The starting design is an antibody Fv set against a Ni,Fe-hydrogenase maturation factor from Hahella, with its heavy chain mainly on a helical surface and its light chain along a neighbouring strand. All structures and binding outcomes here are computed, not measured.

Target: MMTKDINLSTLVIGYGNPGRQDDGLGPACADRIAELNLSGVTVETNYQLTVEDALELSRYQQVVFIDASLRGGKPFFLQQIEADDERQMGSHVLSPQAVVTLSRTLFDANTQAFLMGIRGYAFDRFEEALSPEAQLNLNQAFDYLASWLQSREKYRDHA

Starting design: VH: EVQLVQSGAEVKKPGASVKVSCKASGYTFTDHYMHWVRQAPGQGLEWIGYINPRYGMATYRRKFQGRVTMTADTSTSTVYMELSSLRSEDTAVYYCARGLELPTGPFEIAYWGQGTLVTVSS VL: DVQVTQSPSSLSASVGDRVTITCRSSQSIDPKIIGHSFSWYLHKPGKAPQLLIYEDSKRASGVPDRFSGSGSGTDFTLTISSLQPEDFATYYCQQSEAVLITFGQGTKVEIK

Folding the sequences together gives this model.
Amino acid sequence: MMTKDINLSTLVIGYGNPGRQDDGLGPACADRIAELNLSGVTVETNYQLTVEDALELSRYQQVVFIDASLRGGKPFFLQQIEADDERQMGSHVLSPQAVVTLSRTLFDANTQAFLMGIRGYAFDRFEEALSPEAQLNLNQAFDYLASWLQSREKYRDHA
Amino acid sequence: EVQLVQSGAEVKKPGASVKVSCKASGYTFTDHYMHWVRQAPGQGLEWIGYINPRYGMATYRRKFQGRVTMTADTSTSTVYMELSSLRSEDTAVYYCARGLELPTGPFEIAYWGQGTLVTVSS
Amino acid sequence: DVQVTQSPSSLSASVGDRVTITCRSSQSIDPKIIGHSFSWYLHKPGKAPQLLIYEDSKRASGVPDRFSGSGSGTDFTLTISSLQPEDFATYYCQQSEAVLITFGQGTKVEIK
């Protein structure tokens, strides 16, 4: 007899500009995850990350940020973000690392954080379409993330 | 108990196609990727690609793009790999294989079918 | 495209010898990247490959303690601390990267 699974509460945040070609990869992947209606998974899409996201993610056991990547592994990568990975904040745009750091310092959060970067190629035109290669990468990223989220729900223990 | 049972040996002529089956049992079929790996005589292992049976999505090594198609039938818990435009260098033992961990994690392959010899000769 | 170079391509050794096989990947394994790992397999003619080491250094179930895996970045090593008669086989390393798998070309271990 199986003991009951421990439910993780997961926040998925896809961010980027759908109007700038492959910069729409984050929101596009998040939207497809939302269509699955996975138990314990809340999905949001944003143009960019904000300080309000630092408060919101503190309410969850884990968060997955999804963004377009110009560098990194093809077709995508999934990386755990550490609290001590804070980078320079010299612009008005918050990084996932900065949001996680703010959440921990301001809201005492213990949220486990991950970043999915989906390899993109075209960003310089105002166009609501992904490049063909980015679309292929999106399909593979969606498939992996959906499966990964479902596996974590089955194997979650309090330890 | 995980078991992967493959279809029997095939002999084909250059230019033909072959479809190898792999019937899975002993686990939840749609929870795991199924990989295909081949070994030509005197050669090492060569990964061909995988299929996610839950969504029917497949990923292929670039070398095989356009020649390989993987499909899954969830009603029979069976994966198929079809390789077209066969050449003599496609002569190999073809294995289906499942990963160690549930349901998708590191692609460490732990459960292998018995292999299917495909011989391509004129 | 990740390339994995395995060395040596073959070796001869006696029972009881320490044997070391190395693999180098064209791409570095980052332990923070989910799905990045190295695995090792043993393969004998007429049998399916057998997983020995997964996630860089973890021994698969039933694998004797004489087998160990180590390494980081681009360089990974399988060590057999005391070679046994049943250990002559071809050994393969495997690099995983999310949805892609690349095998090394193999190392044939022959007993003198």
């Amino acid at each position: 007899m199986m003991t009951k699974d421990i439910n993780l509460s997961t926040l998925v945040i896809g961010y980027g500009n759908p109007g700038r070609q492959d910069d729409g990869l984050g929101p596009a992947c998040a939207d497809r995850i939302a269509e699955l209606n996975l138990s314990g998974v809340t999905v949001e899409t944003n143009y960019q990350l904000t300080v309000e996201d630092a408060l919101e993610l503190s309410r969850y056991q884990q968060v997955v940020f999804i963004d377009a990547s110009l560098r990194g592994g093809k077709p995508f990568f999934l990386q755990q973000i550490e609290a001590d990975d804070e980078r320079q904040m010299g612009s008005h745009v918050l990084s996932p690392q900065a949001v996680v750091t703010l959440s921990r310092t301001l809201f005492d959060a213990n949220t486990q954080a991950f970043l999915m970067g989906i390899r993109g190629y075209a960003f310089d035109r105002f166009e609501e379409a992904l490049s063909p290669e980015a679309q292929l990468n999106l399909n593979q990223a969606f498939d992996y993330l959906a499966s990964w989220l479902q596996s974590r729900e089955k194997y979650r223990d309090h330890a | 108990e995980v078991q992967l049972v493959q279809s029997g040996a095939e002999v084909k002529k250059p230019g033909a196609s072959v479809k190898v089956s792999c019937k899975a049992s002993g686990y939840t079929f749609t929870d795991h990727y199924m990989h295909w790996v081949r070994q030509a005589p005197g050669q090492g292992l060569e990964w061909i690609g995988y299929i996610n049976p839950r969504y029917g999505m497949a990923t292929y090594r670039r070398k095989f793009q356009g020649r390989v198609t993987m499909t899954a039938d969830t009603s029979t818990s069976t994966v198929y790999m079809e390789l077209s435009s066969l050449r003599s260098e496609d002569t190999a033992v073809y294995y289906c294989a499942r990963g160690l961990e549930l349901p998708t994690g590191p692609f460490e392959i732990a459960y292998w079918g018995q292999g299917t010899l495909v011989t391509v000769s004129s | 495209d990740v390339q994995v170079t395995q060395s040596p391509s073959s070796l001869s050794a006696s029972v009881g010898d320490r044997v070391t096989i190395t693999c180098r990947s064209s791409q570095s394994i980052d332990p923070k990247i989910i799905g990045h790992s190295f695995s090792w397999y043993l393969h004998k003619p007429g049998k399916a490959p057998q997983l020995l080491i997964y996630e860089d250094s973890k021994r698969a179930s039933g694998v004797p303690d004489r087998f160990s895996g180590s390494g980081s970045g681009t360089d990974f090593t399988l060590t057999i601390s005391s070679l046994q008669p049943e250990d002559f086989a071809t050994y393969y390393c495997q690099q995983s990267e999310a949805v892609l798998i690349t095998f090394g070309q193999g190392t044939k271990v022959e007993i003198k």

Numbering is sequential along each chain. Heavy-chain Tyr33 and Asn52 hydrogen-bond to target Asp143, and heavy-chain Asp31 forms a salt bridge with target Lys154. Light-chain Lys32 and Ile34 pair backbone to backbone with target Gln80 and Leu78. Each step modifies the best design so far, called the template.

Step 1. What happens with heavy-chain N52Y and light-chain G35V?

Result: Computed binding drops sharply. Asn52, in CDR-H2, hydrogen-bonds to target Asp143 and Ser147, while Gly35, in CDR-L1, grazes target Tyr144. Larger residues may not fit, but the variant cannot be placed reliably enough to tell.

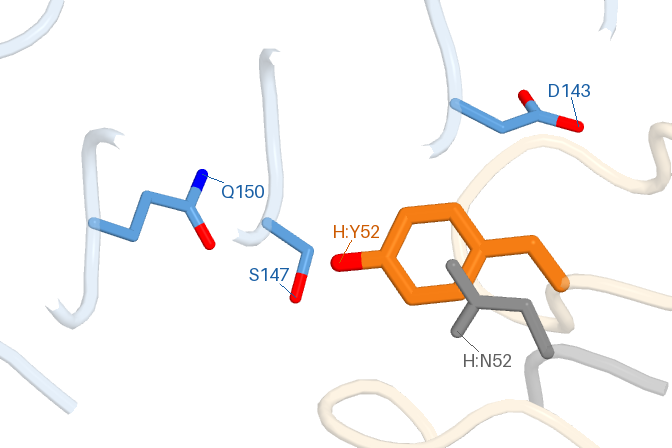
Heavy-chain N52Y, with the old side chain gray, the new one orange, and target Asp143, Ser147 and Gln150 blue. These views use one predicted model apiece and draw its polar contacts as dashes; the text follows the consensus of the predictions, so the two can differ.

Step 2. What does light-chain K32N do in CDR-L1?

Result: It is predicted to be neutral. The hydrogen bond to target Gln80 uses the backbone, which asparagine supplies too. The template keeps lysine.

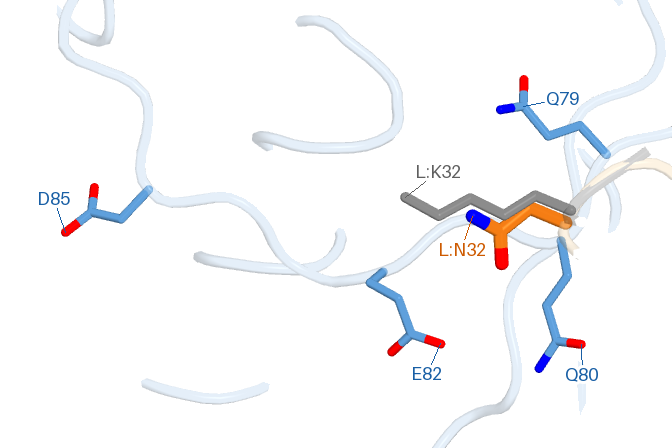
Light-chain K32N with target Gln79, Gln80, Glu82 and Asp85.

Step 3. How does heavy-chain M57I fare in CDR-H2?

Result: The variant is predicted to bind better and becomes the template. Isoleucine keeps methionine's contacts with target Asn139 and Asp143 and adds Phe142, a plausible partner for a branched hydrocarbon. Heavy-chain Tyr33 also gains a hydrogen bond to target Ser147.

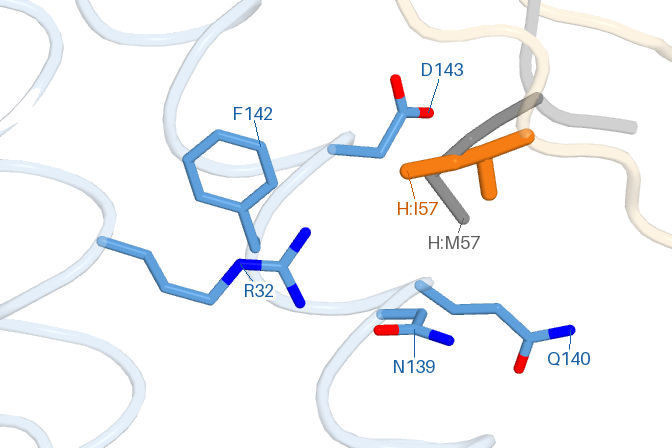
Heavy-chain M57I with target Asn139, Phe142 and Asp143.

Step 4. What about heavy-chain A58S and G105A?

Result: Computed binding holds level, and the template stays. Ser58 skims target Gln140 as alanine does, and Ala105, in CDR-H3, gives up only a faint contact with target Tyr144.

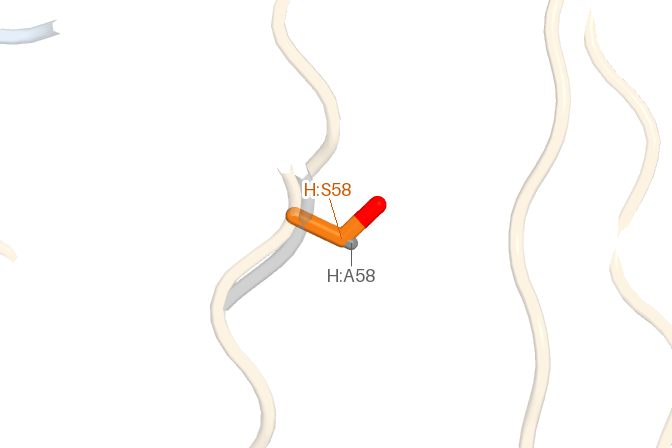
Heavy-chain A58S, with no target residue near enough to draw.

Step 5. What follows from heavy-chain Y55V and F107W?

Result: The pair is predicted to weaken binding greatly. Tyr55, in CDR-H2, rests against target Leu36 and Ala146, whereas valine only brushes Asp143. Heavy-chain Ile57 also loses target Asn139. In CDR-H3, Trp107 retains phenylalanine's contact with target Tyr144, so suspicion falls on the short valine.

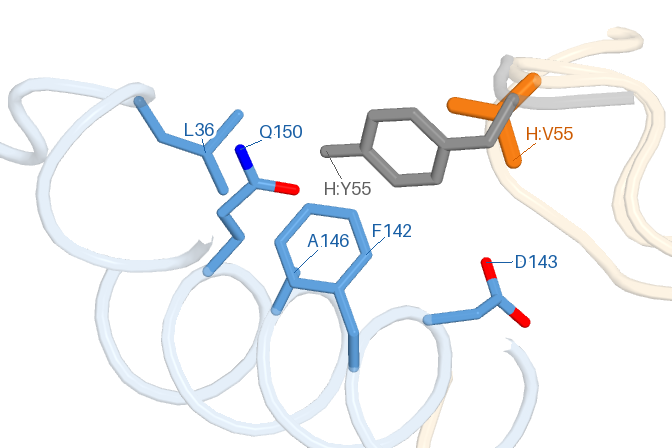
Heavy-chain Y55V with target Leu36, Asp143 and Ala146.

Step 6. How does heavy-chain I57N compare?

Result: It is inferior by the score. Asparagine keeps target Asp143 but loses Asn139 and Phe142. Since it is about isoleucine's size, nonpolar character probably matters here.

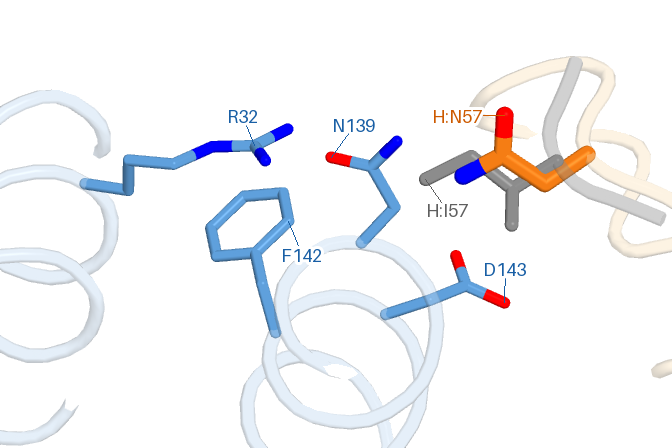
Heavy-chain I57N with target Asn139, Phe142 and Asp143.

Step 7. What do heavy-chain Y33W and L102F do?

Result: Computed binding goes up, and both enter the template. In CDR-H1, Trp33 gives up tyrosine's hydrogen bond to target Asp143, keeps the one to Ser147, and lies across Asp143, Tyr144 and Ser147. In CDR-H3, Leu102 has no stable contact at this stage, while Phe102 meets target Tyr144, Ser147, Trp148 and Ser151. Broad rings seem to suit this aromatic stretch of helix, though the credit cannot be divided.

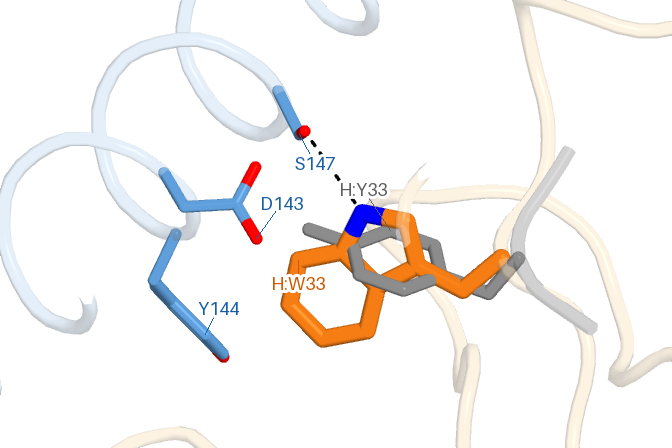
Heavy-chain Y33W with target Asp143, Tyr144 and Ser147.

Step 8. And heavy-chain I57Y with F102T?

Result: This design is predicted to bind worse. Tyr57 trades target Phe142 for a hydrogen bond to Arg32, and Thr102 retains only a glancing touch on target Ser151. Heavy-chain Glu101 gains a hydrogen bond to target Tyr155 and light-chain Ile34 reaches target Trp148, apparently too little to repay the lost packing.

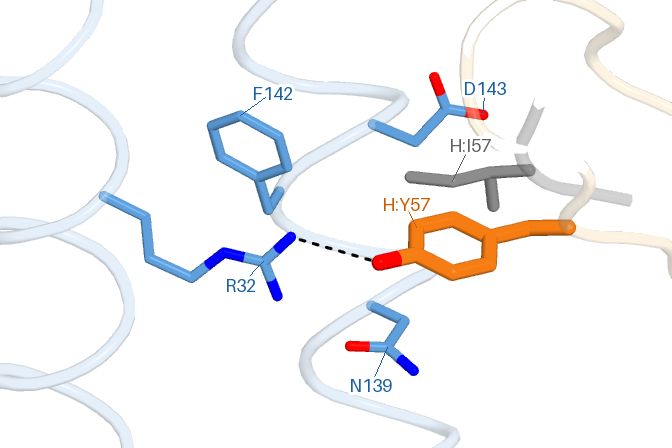
Heavy-chain I57Y with target Arg32, Asn139, Phe142 and Asp143.

Step 9. What is the effect of heavy-chain Y55H?

Result: The replacement is predicted to be deleterious. Histidine hydrogen-bonds to target Asp143 but abandons Leu36, Phe142 and Ala146. Heavy-chain Arg54 also gains a hydrogen bond, to target Gln150, so covering the nonpolar patch seems worth more than these polar links.

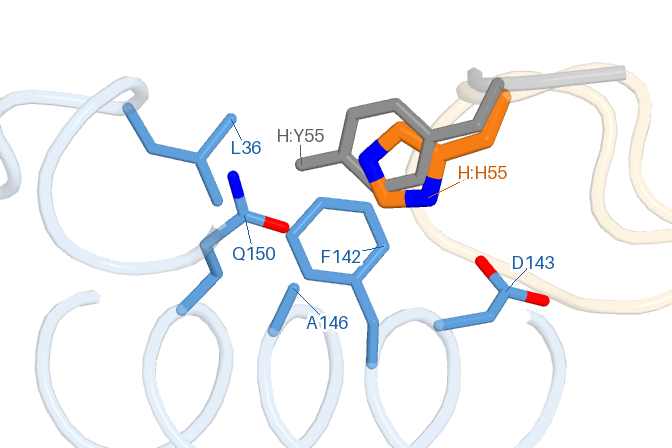
Heavy-chain Y55H with target Leu36, Phe142, Asp143 and Ala146.

Step 10. How do heavy-chain R54Q and light-chain G35M fare?

Result: Computed binding goes down. Gln54, like arginine, hardly reaches target Gln150. Met35 turns glycine's marginal contact into packing against target Phe76, Phe77, Leu78 and Tyr144, and heavy-chain Pro103 picks up target Tyr155. These contacts do not explain the decline.

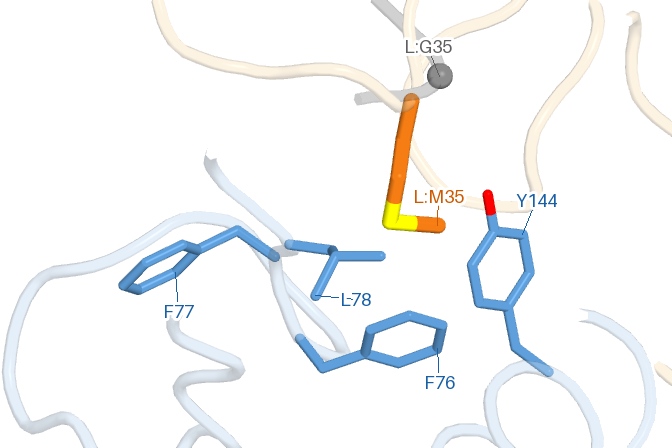
Light-chain G35M with target Phe76, Phe77, Leu78 and Tyr144.

Step 11. What comes of heavy-chain R54Y and I57K?

Result: By the score, the variant is far inferior. Tyr54 sits more firmly on target Gln150, but Lys57 loses target Asn139 and Phe142 and approaches Arg32, where like charges probably repel. Heavy-chain Trp33 also loses target Asp143.

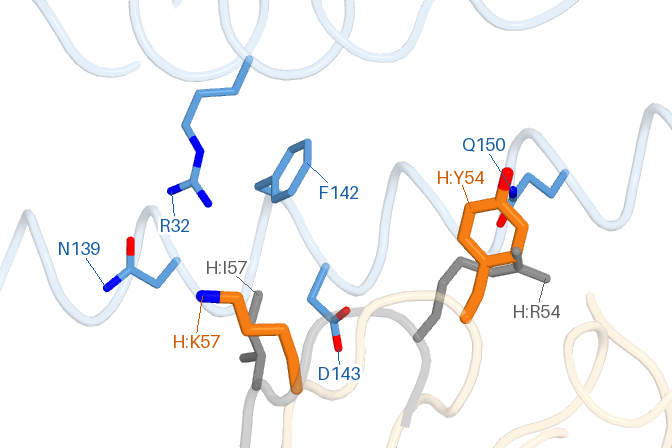
Heavy-chain I57K and R54Y with target Arg32, Phe142, Asp143 and Gln150.

Step 12. What does light-chain K32N do on the current template?

Result: Predicted binding is essentially unchanged. The backbone bond to target Gln80 again survives, and the replacement is not adopted.

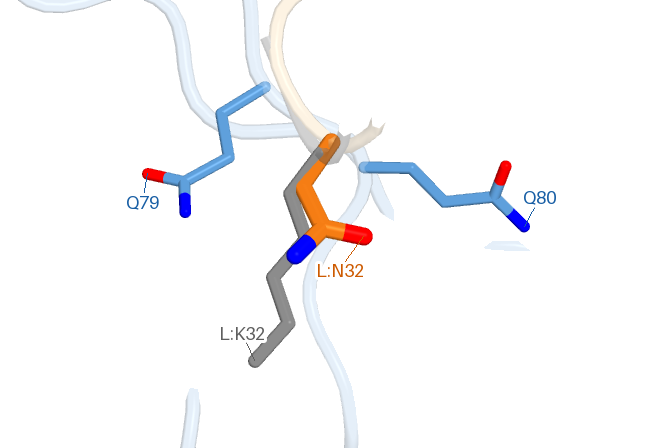
Light-chain K32N with target Gln79 and Gln80.

Step 13. What if heavy-chain W33L accompanies light-chain K32N?

Result: Together they are predicted to weaken binding. Leu33 still touches target Ser147 but loses the hydrogen bond, along with Asp143 and Tyr144. Asn32 loses the backbone bond and only skims target Leu78, Gln79 and Gln80. Since K32N alone is neutral, removing tryptophan is the likely cause.

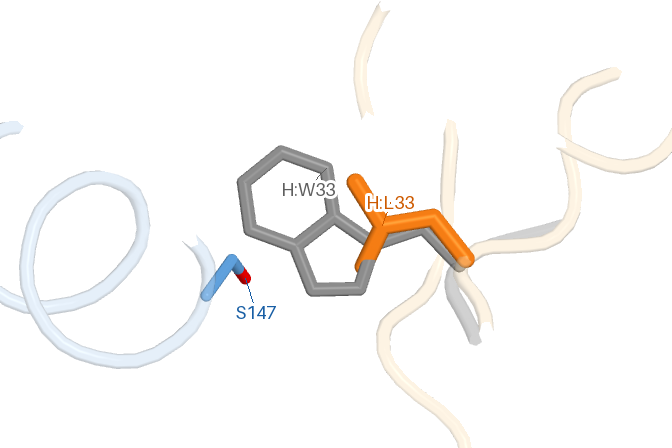
Heavy-chain W33L with target Ser147, the old binder laid onto the new pose.

Step 14. How about heavy-chain W33N with light-chain K32G?

Result: Computed binding falls steeply. Gly32 preserves the backbone bond to target Gln80, but Asn33 makes no lasting contact. Heavy-chain Phe102 gains target Tyr155. The missing tryptophan ring probably dominates, although glycine's flexibility could contribute.

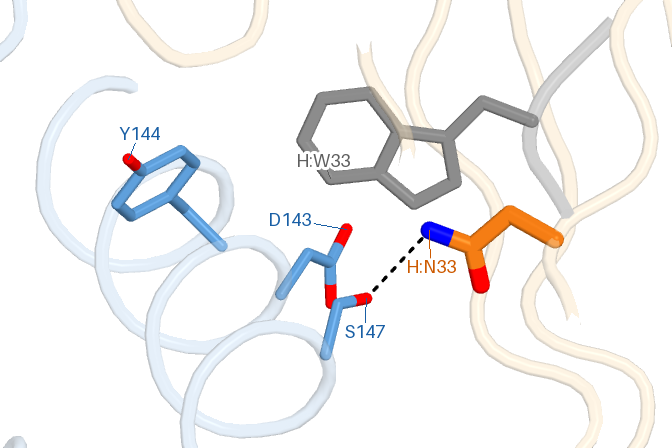
Heavy-chain W33N with target Asp143, Tyr144 and Ser147.

Step 15. Where do heavy-chain R54E and light-chain G35F lead?

Result: The design is predicted to bind much worse. Arg54 and Gly35 only graze target Gln150 and Tyr144, respectively, and the variant yields no trustworthy structure. Crowding at position 35 is possible, but so is an effect of the charge reversal.

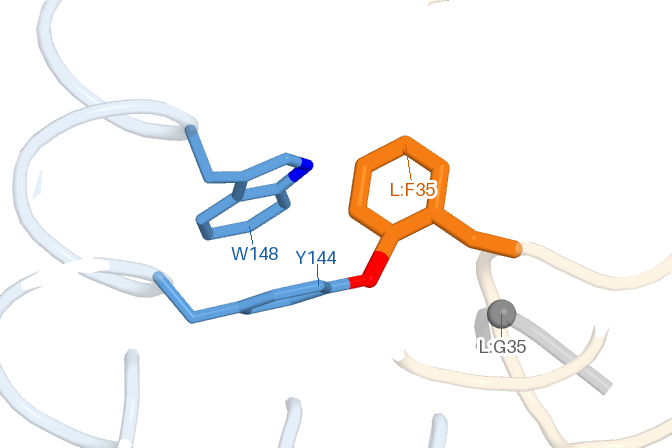
Light-chain G35F with target Tyr144 and Trp148.

Step 16. What happens with heavy-chain E101D and light-chain V99P?

Result: The pair is predicted to be beneficial and joins the template. In CDR-H3, Asp101 lightly touches target Tyr155, where glutamate has no consistent partner. In CDR-L3, Pro99 keeps valine's contacts with target Pro75 and Phe76. Heavy-chain Phe102 gains target Tyr155 and light-chain Ala98 gains target Tyr144, so the replacements may work by positioning their neighbours.

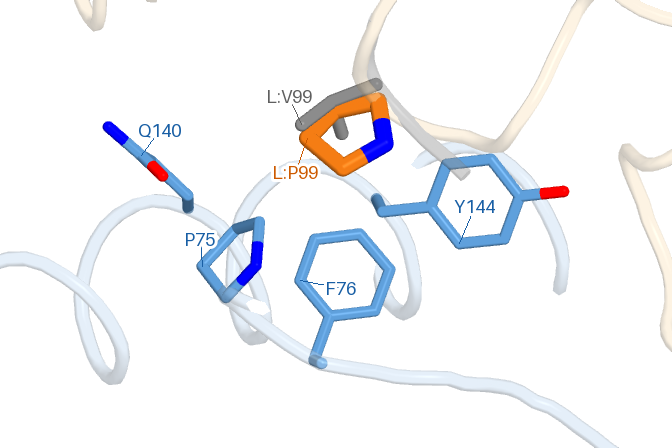
Light-chain V99P with target Pro75, Phe76, Gln140 and Tyr144.

Step 17. What do heavy-chain I57G and light-chain P99D do?

Result: They are predicted to be strongly deleterious. Gly57 loses target Phe142 and Asp143, merely brushing Leu136 and Gln140, while Asp99 leaves target Pro75 and Phe76 for Lys74. The binder shifts, perhaps because both nonpolar supports are gone. Heavy-chain Tyr55 gains target Asn139 and Asp143, but heavy-chain Asp31 loses its salt bridge, and heavy-chain Trp33 loses its contact with target Asp143 and its hydrogen bond to Ser147.

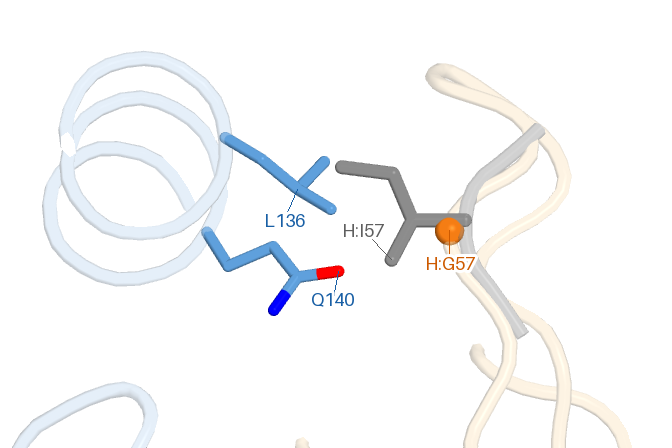
Heavy-chain I57G with target Leu136 and Gln140, the old binder laid onto the new pose.

The best design is the template from step 16, carrying heavy-chain Y33W, M57I, E101D and L102F and light-chain V99P. Its interface is modelled with confidence, and it is predicted to bind far better than the start.

Final design: VH: EVQLVQSGAEVKKPGASVKVSCKASGYTFTDHWMHWVRQAPGQGLEWIGYINPRYGIATYRRKFQGRVTMTADTSTSTVYMELSSLRSEDTAVYYCARGLDFPTGPFEIAYWGQGTLVTVSS VL: DVQVTQSPSSLSASVGDRVTITCRSSQSIDPKIIGHSFSWYLHKPGKAPQLLIYEDSKRASGVPDRFSGSGSGTDFTLTISSLQPEDFATYYCQQSEAPLITFGQGTKVEIK

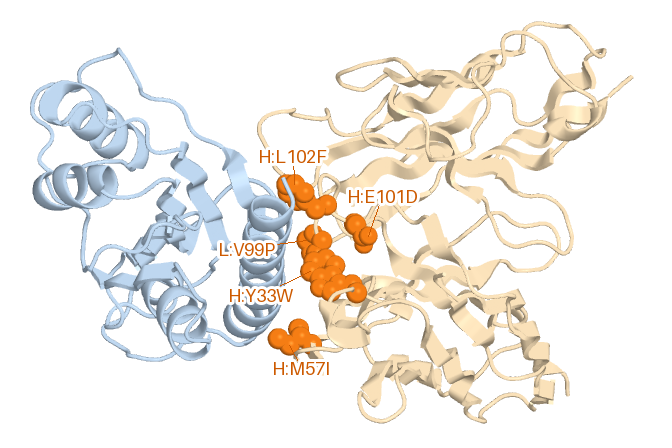
The final complex, target pale blue and binder pale orange, with side chains that differ from the start as orange spheres.

Against this target, the predictions favor aromatic and nonpolar cover for the helical surface. On the heavy chain, that means tryptophan at 33 over target Asp143, Tyr144 and Ser147, tyrosine at 55 over target Leu36, Phe142 and Ala146, and isoleucine at 57 beside target Phe142. Heavy-chain Phe102, which ends up against target Tyr155, and light-chain Pro99, on target Pro75 and Phe76, are also favored, though only on evidence from paired replacements.

The favored design retains the hydrogen bonds of heavy-chain Asn52, the salt bridge of heavy-chain Asp31, and the backbone pairing of light-chain positions 32 and 34, with lysine and asparagine about equally suitable at 32. The predictions argue against smaller residues at heavy-chain 33 and 55, and against polar residues at heavy-chain 57, especially a positive charge near target Arg32. Light-chain 35 looks safest as glycine: every larger residue tried there comes with worse computed binding, although always alongside another replacement.